Reading a minibinder's interface with a rhomboid protease

The surface this binder covers, on a rhomboid family intramembrane serine protease, is a stretch of helices rich in aromatic and aliphatic side chains, with lysines and an arginine at one end and loops offering backbone hydrogen bonds at the other. The 92-residue minibinder lays its long third helix across the hydrophobic stretch and its C-terminal tail among the loops.

Target sequence: MLSIICIVLCTWHVGFYPGCPWQNHILYSFFHANGFHLSVNLLVLWQIKNYMKPVTSLAVASVASLLPMYVSQPTMGLSGFLFASFGLMWGKTGRWKEALKKAMPFILFTMILSNVNGLLHLYCFVLGYIVAYCINNIKNR

Starting binder sequence: LLKSAARRAKVVKAYKENDDMSVEAFVRKVLAENGVTDEDEIEEAIETIEDDYEEELEKLMFSLFLGQVALSKYVKAQVAAGNPELGNYQFA

Computed backbone of the complex, before any changes:
Amino acid sequence: MLSIICIVLCTWHVGFYPGCPWQNHILYSFFHANGFHLSVNLLVLWQIKNYMKPVTSLAVASVASLLPMYVSQPTMGLSGFLFASFGLMWGKTGRWKEALKKAMPFILFTMILSNVNGLLHLYCFVLGYIVAYCINNIKNR
Amino acid sequence: LLKSAARRAKVVKAYKENDDMSVEAFVRKVLAENGVTDEDEIEEAIETIEDDYEEELEKLMFSLFLGQVALSKYVKAQVAAGNPELGNYQFA
């Protein structure tokens, strides 16, 4: 995680978009527009650091970036990774009606915010949820 | 056994090490290790812990949501102040 801070200090703006280099679909999670953007994400990351699976969350966020988007602007930042982490965590109860009631409104509200990729958040959360639900069902036999 | 909010908070916190299993499976494991065999008591404990776990997640997601609102407002303010470059991106 300290390497994310160093990358921001280099001020590179690497995002995923239609037709981008394939590595952007992984790297976008690590780049931020500025210190403010990074700070809002890092505050949440710090709060969940003991609950998250960072390799799995990054894989989910990377795959989610390959799904259809309705914008062509580049997307960057860590919150896709964070929503993937919450999807993984919510999937561990298997109570999907509670997830729809309690978690989905936050995600859907980010879809109406200007310049926030809410569709990415939805993809990340749902995919993370499915991954955790499937893993827990396999291991709980 | 799990009627104390402090004990429930300890169970939720301890769940991290066993995060490869469902919350239900973890609670059943903990209760079995402590000699609890009454299925009605077990099911009540599971629901209680799932509720507490999900309540904690909801609070943390609210924090993430507030960060997204703040970021959207920040970008709008920058564009309005004559710095349109941030308007060319989507943020996560």

All structures and binding effects described here are computed predictions, not experimental measurements. Each mutant is built on and compared with the incumbent, the best design so far.

1. Q: What does Glu54→Asn do in the binder's third helix? A: The mutant scores below the starting design. Glutamate forms a salt bridge with target Arg95 and a hydrogen bond with target Thr93, whereas the shorter, neutral asparagine only hydrogen-bonds to target Trp90. Binder Val23 also loses its contacts, including a backbone hydrogen bond to target Lys92. The acid may help anchor this region.

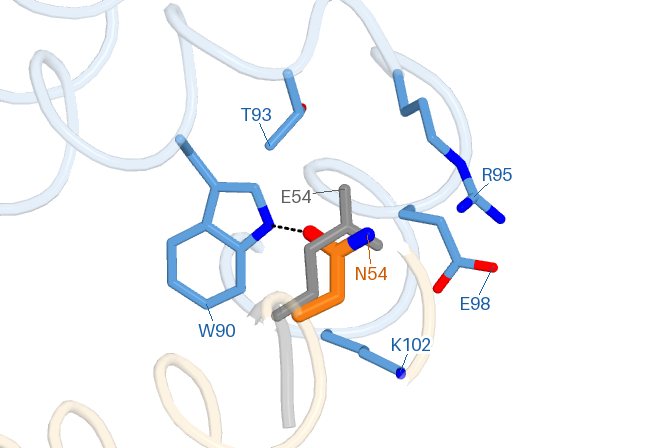
Glu54→Asn, with the old side chain in gray, the new one in orange, and target Trp90, Thr93, Arg95, Glu98 and Lys102 in blue. Here and below, any dashes link polar atoms that lie close in one sampled model; some don't hold up in repeat predictions, and the text doesn't count them.

2. Q: How does Phe62→Met fare, two turns along the helix? A: It scores level with the incumbent and is not kept. Either side chain rests against target Phe106, suggesting that a flexible hydrophobic group can stand in for the ring.

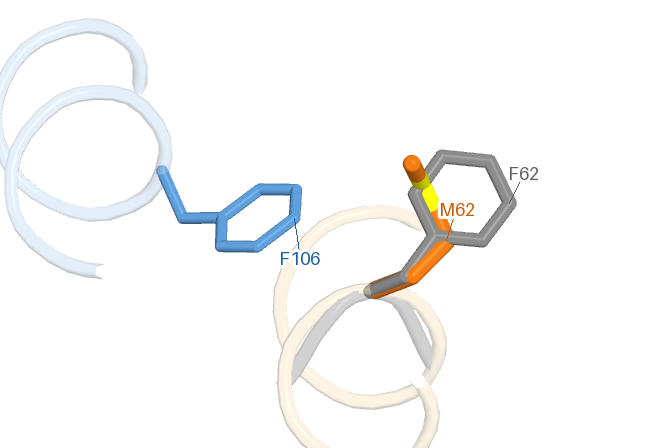
Phe62→Met beside target Phe106.

3. Q: What follows from Arg7→Glu, a charge reversal in the first helix? A: The prediction is essentially unchanged, and the incumbent stays. Neither residue makes lasting contact with the target, which probably explains the indifference to charge.

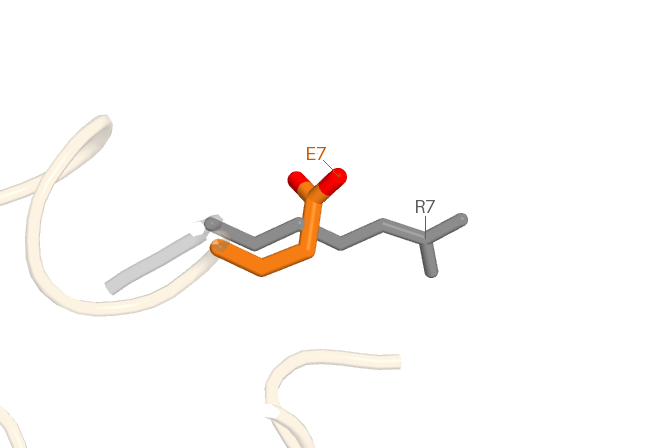
Arg7→Glu, with no target residue near enough to draw.

4. Q: What happens with Asp19→Met/Glu54→Phe/Phe65→Trp? A: This mutant is inferior by the score. Binder Met19 and Phe54 spread over more of the target but give up salt bridges to its Lys92 and Arg95, respectively, and binder Val23 loses its backbone bond. Binder Trp65 meets target Phe106 and Phe109, as phenylalanine does. Lost charge pairing is a plausible cause, though no single edit can be blamed.

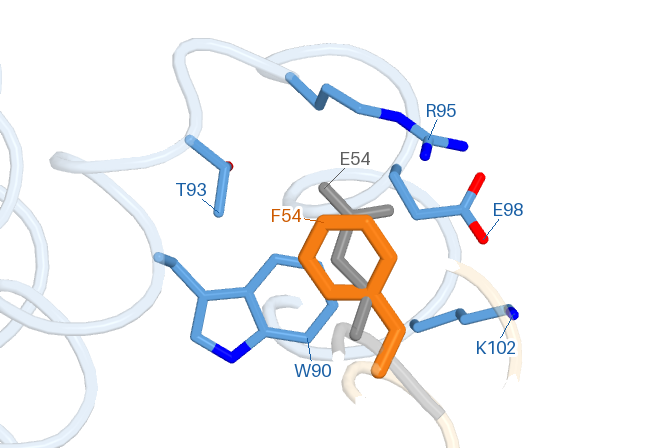
Glu54→Phe among target Trp90, Thr93, Arg95, Glu98 and Lys102.

5. Q: Where does Leu64→Ala, midway along the third helix, leave the design? A: About even with the incumbent, which stays. Alanine no longer reaches target Leu82 but still touches target Val44, Phe83 and Phe86, while binder Glu58 gains a salt bridge to target Lys102. Leucine's full bulk seems dispensable.

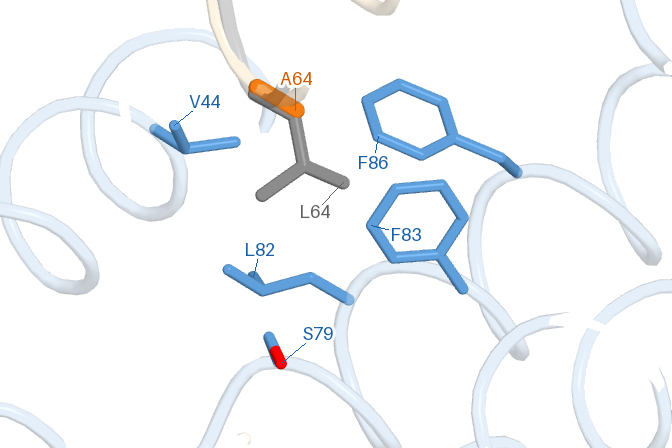
Leu64→Ala with target Val44, Ser79, Leu82, Phe83 and Phe86.

6. Q: How does Lys76→Arg, late in the third helix, compare? A: The two designs tie, so lysine remains. Arginine settles against target Ser114, which lysine only grazes, but this small peripheral contact apparently adds little.

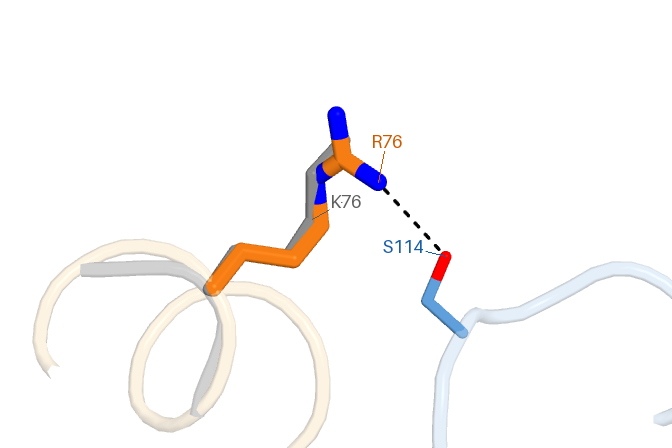
Lys76→Arg next to target Ser114.

7. Q: What is the effect of Glu54→His? A: It comes out behind in the prediction. Histidine preserves the hydrogen bond to target Thr93 and the packing against target Trp90, yet the salt bridge to target Arg95 disappears, as does binder Val23's backbone bond. Every replacement tried here shares those losses, suggesting that packing and hydrogen bonding cannot substitute for the negative charge.

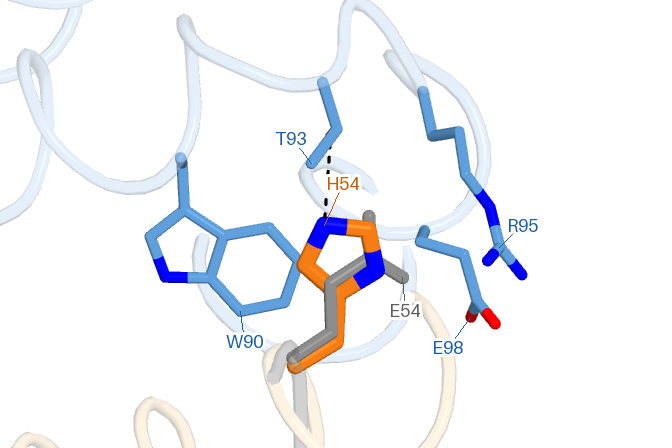
Glu54→His with target Trp90, Thr93, Arg95 and Glu98.

8. Q: What comes of Glu50→Leu/Leu64→His/Gly87→Asp? A: The mutant scores about the same, and no edit is carried forward. Binder Leu50 stays against target Thr93 and Arg95 without the salt bridge. Binder His64 trades contact with target Leu82 for a hydrogen bond to target Ser79, and Asp87, in the binder's fourth helix, still bonds to target Gln73 and Asn115. The edits may each be neutral or may offset one another.

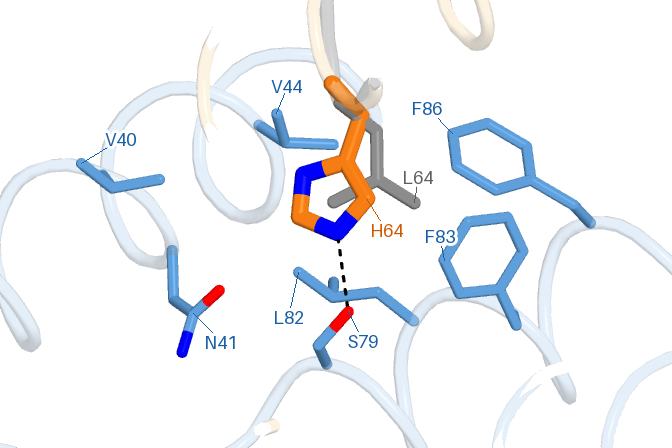
Leu64→His among target residues including Val44, Ser79, Leu82, Phe83 and Phe86.

9. Q: What does Tyr89→Phe do in the binder's tail? A: The score barely moves, and tyrosine stays. Both rings lie against target His13, Pro74 and Met76, and the backbone bond to target Asn115 persists. In this design the hydroxyl appears to contribute little.

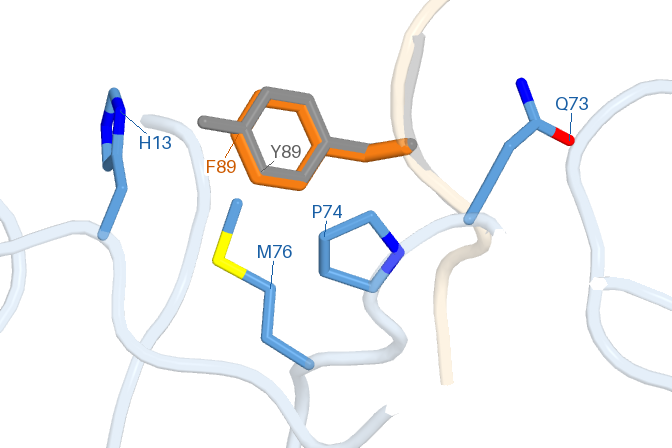
Tyr89→Phe with target His13, Gln73, Pro74 and Met76.

10. Q: How does Phe91→Tyr, also in the tail, fare? A: It scores above the incumbent and takes its place. Tyrosine retains packing against target Ala33, His37 and Asn115 and backbone bonds to target Asn115 and Asn117, but leaves target Met76. Its own contacts do not explain the gain. Shifts elsewhere may contribute: binder Lys16 and Tyr89 gain hydrogen bonds to target Tyr51 and His13, although binder Tyr74 loses its bond to target Asn34.

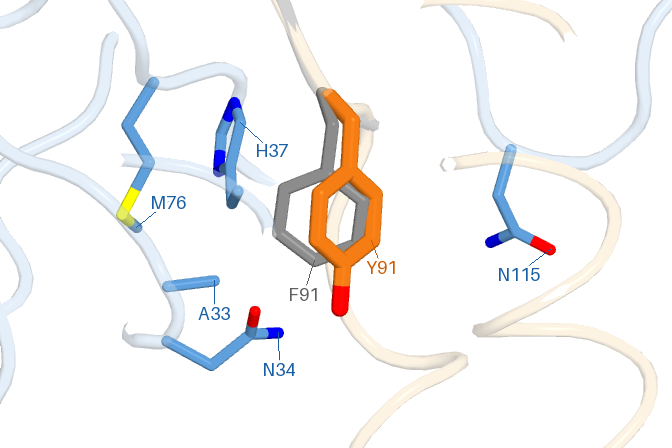
Phe91→Tyr with target Ala33, Asn34, His37, Met76 and Asn115.

11. Q: What happens with Glu50→Phe in the third helix? A: By the score, it is inferior to the new incumbent. The ring touches target Thr93 and Arg95 but cannot form glutamate's salt bridge. Leucine also lacks that bridge in mutant 8, which holds level, so charge may not be the whole explanation. The bulkier ring may disturb its surroundings, since binder Asp19 and Val23 lose backbone bonds to target Lys92.

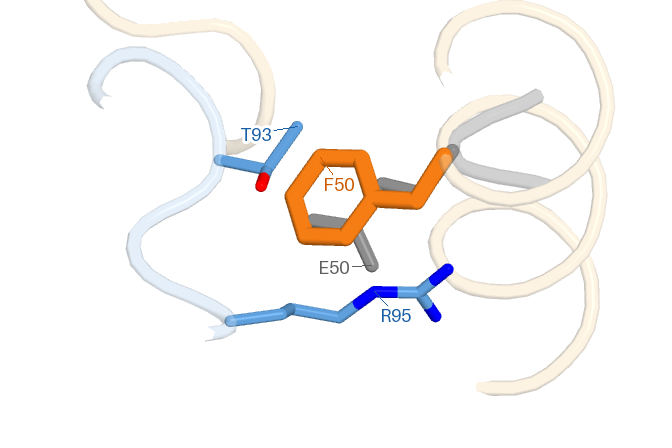
Glu50→Phe beside target Thr93 and Arg95.

12. Q: What follows from Ala92→Gln at the binder's C-terminus? A: The mutant scores below the incumbent. Glutamine adds hydrogen bonds to target Ser79 and His121 and to the backbone of target Gly80 and Asn117. However, backbone pairing with target Leu78 is lost, and binder Gln90 lets go of target Val71 and Gln73. The larger side chain probably makes its new contacts at the expense of the tail's fit.

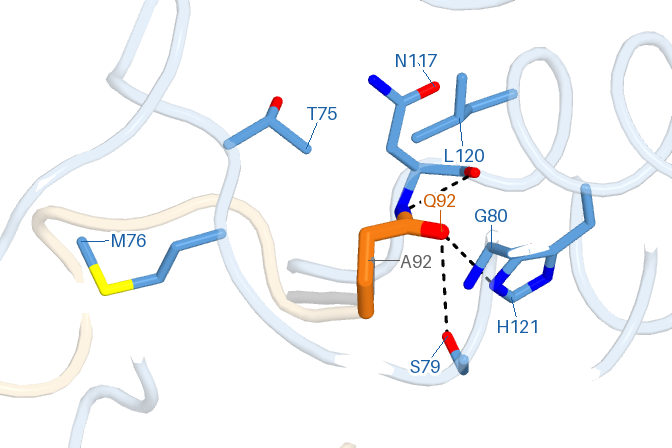
Ala92→Gln among target residues including Ser79, Gly80, Asn117 and His121.

13. Q: Where does Tyr15→Ala, in the first helix, leave the design? A: It comes out ahead in the prediction, and the edit joins Phe91→Tyr in the incumbent. The ring's packing against target Lys92 gives way to a backbone hydrogen bond. Binder Asn18 also bonds to that lysine, binder Asp19 switches its backbone bond to target Lys53, and binder Glu17 reaches target Tyr51. Removing bulk may let this segment sit closer.

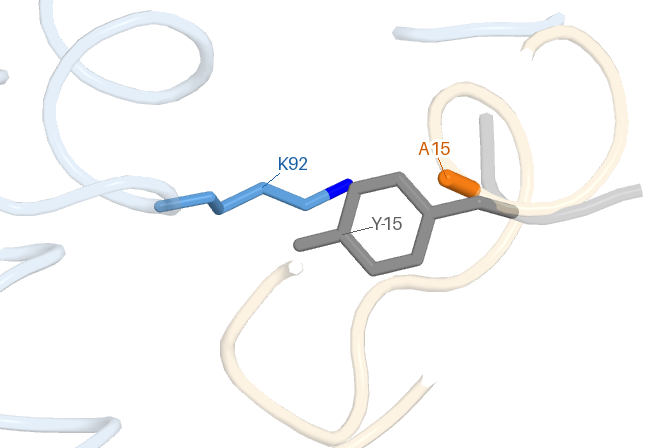
Tyr15→Ala next to target Lys92.

14. Q: What is the effect of Glu58→Asp in the third helix? A: It scores on a par with the incumbent and is set aside. The shorter acid only brushes target Lys102 and Phe106, so glutamate's closer packing there seems to matter little.

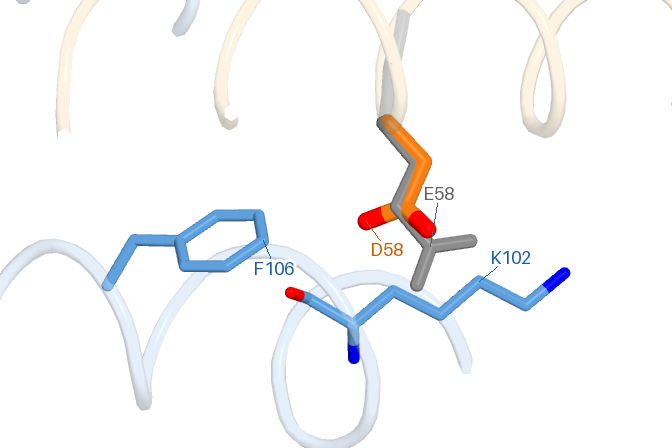
Glu58→Asp with target Lys102 and Phe106.

15. Q: How does Glu17→Met, in the first helix, compare? A: Neither design comes out ahead, so glutamate stays. Both side chains lean on target Tyr51, a contact that apparently does not depend on charge.

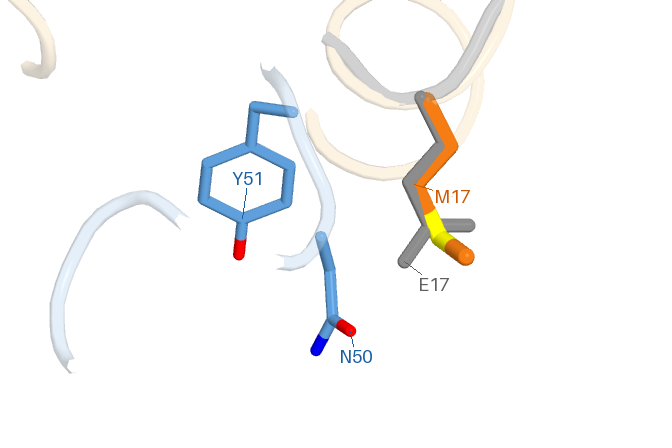
Glu17→Met beside target Asn50 and Tyr51.

16. Q: What comes of Lys16→Met/Asp19→Pro/Val75→Met? A: This mutant is superior by the score and becomes the incumbent. Binder Met16 keeps packing against target Tyr51, and Pro19, in the following loop, against target Lys53, though both positions lose their hydrogen bonds. In the binder's third helix, Met75 touches target His37 instead of Asn115. Binder Asp20 gains a salt bridge to target Lys53. Proline may stiffen the loop and the methionines may suit their aromatic neighbors, but the credit cannot be divided.

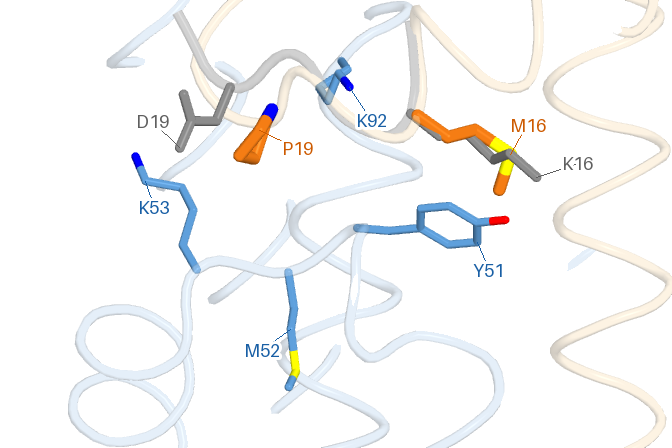
Lys16→Met/Asp19→Pro with target Tyr51, Met52, Lys53 and Lys92.

The best design overall carries Tyr15→Ala/Lys16→Met/Asp19→Pro/Val75→Met/Phe91→Tyr. It scores far above the start, and its interface is predicted with confidence.

Final binder sequence: LLKSAARRAKVVKAAMENPDMSVEAFVRKVLAENGVTDEDEIEEAIETIEDDYEEELEKLMFSLFLGQVALSKYMKAQVAAGNPELGNYQYA

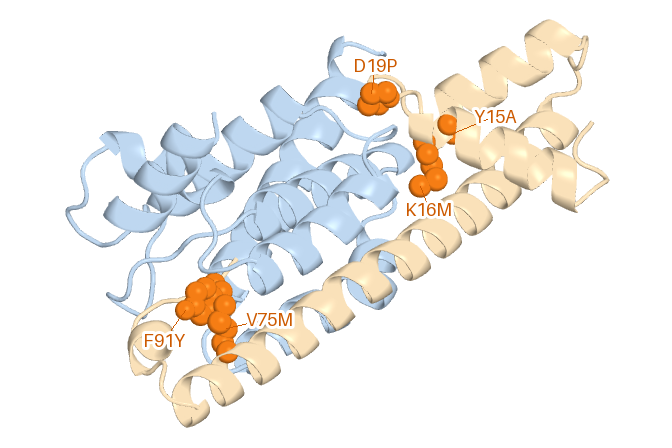
The final complex, with the target in pale blue, the binder in pale orange and side chains that differ from the start as orange spheres.

What does this target want from a binder? In the models, binder Leu57, Leu60, Met61 and Phe65 cover the hydrophobic surface around target Phe86, Trp90 and Phe106, although none is tested alone. Beside them, methionine at binder position 62 and alanine at 64 are tolerated.

At the target's basic end, the predictions favor glutamate at binder position 54, paired with target Arg95, and glutamate over phenylalanine at 50. They also favor a small residue at binder position 15, and Met16, Pro19 and Met75 as a set. In the tail, they favor tyrosine at 91 and a compact alanine at 92, with the backbone bonded to the target's own. They disfavor neutral replacements for binder Glu54, changes that break binder Val23's backbone bond to target Lys92, and extra bulk at the C-terminus, even when it brings new hydrogen bonds.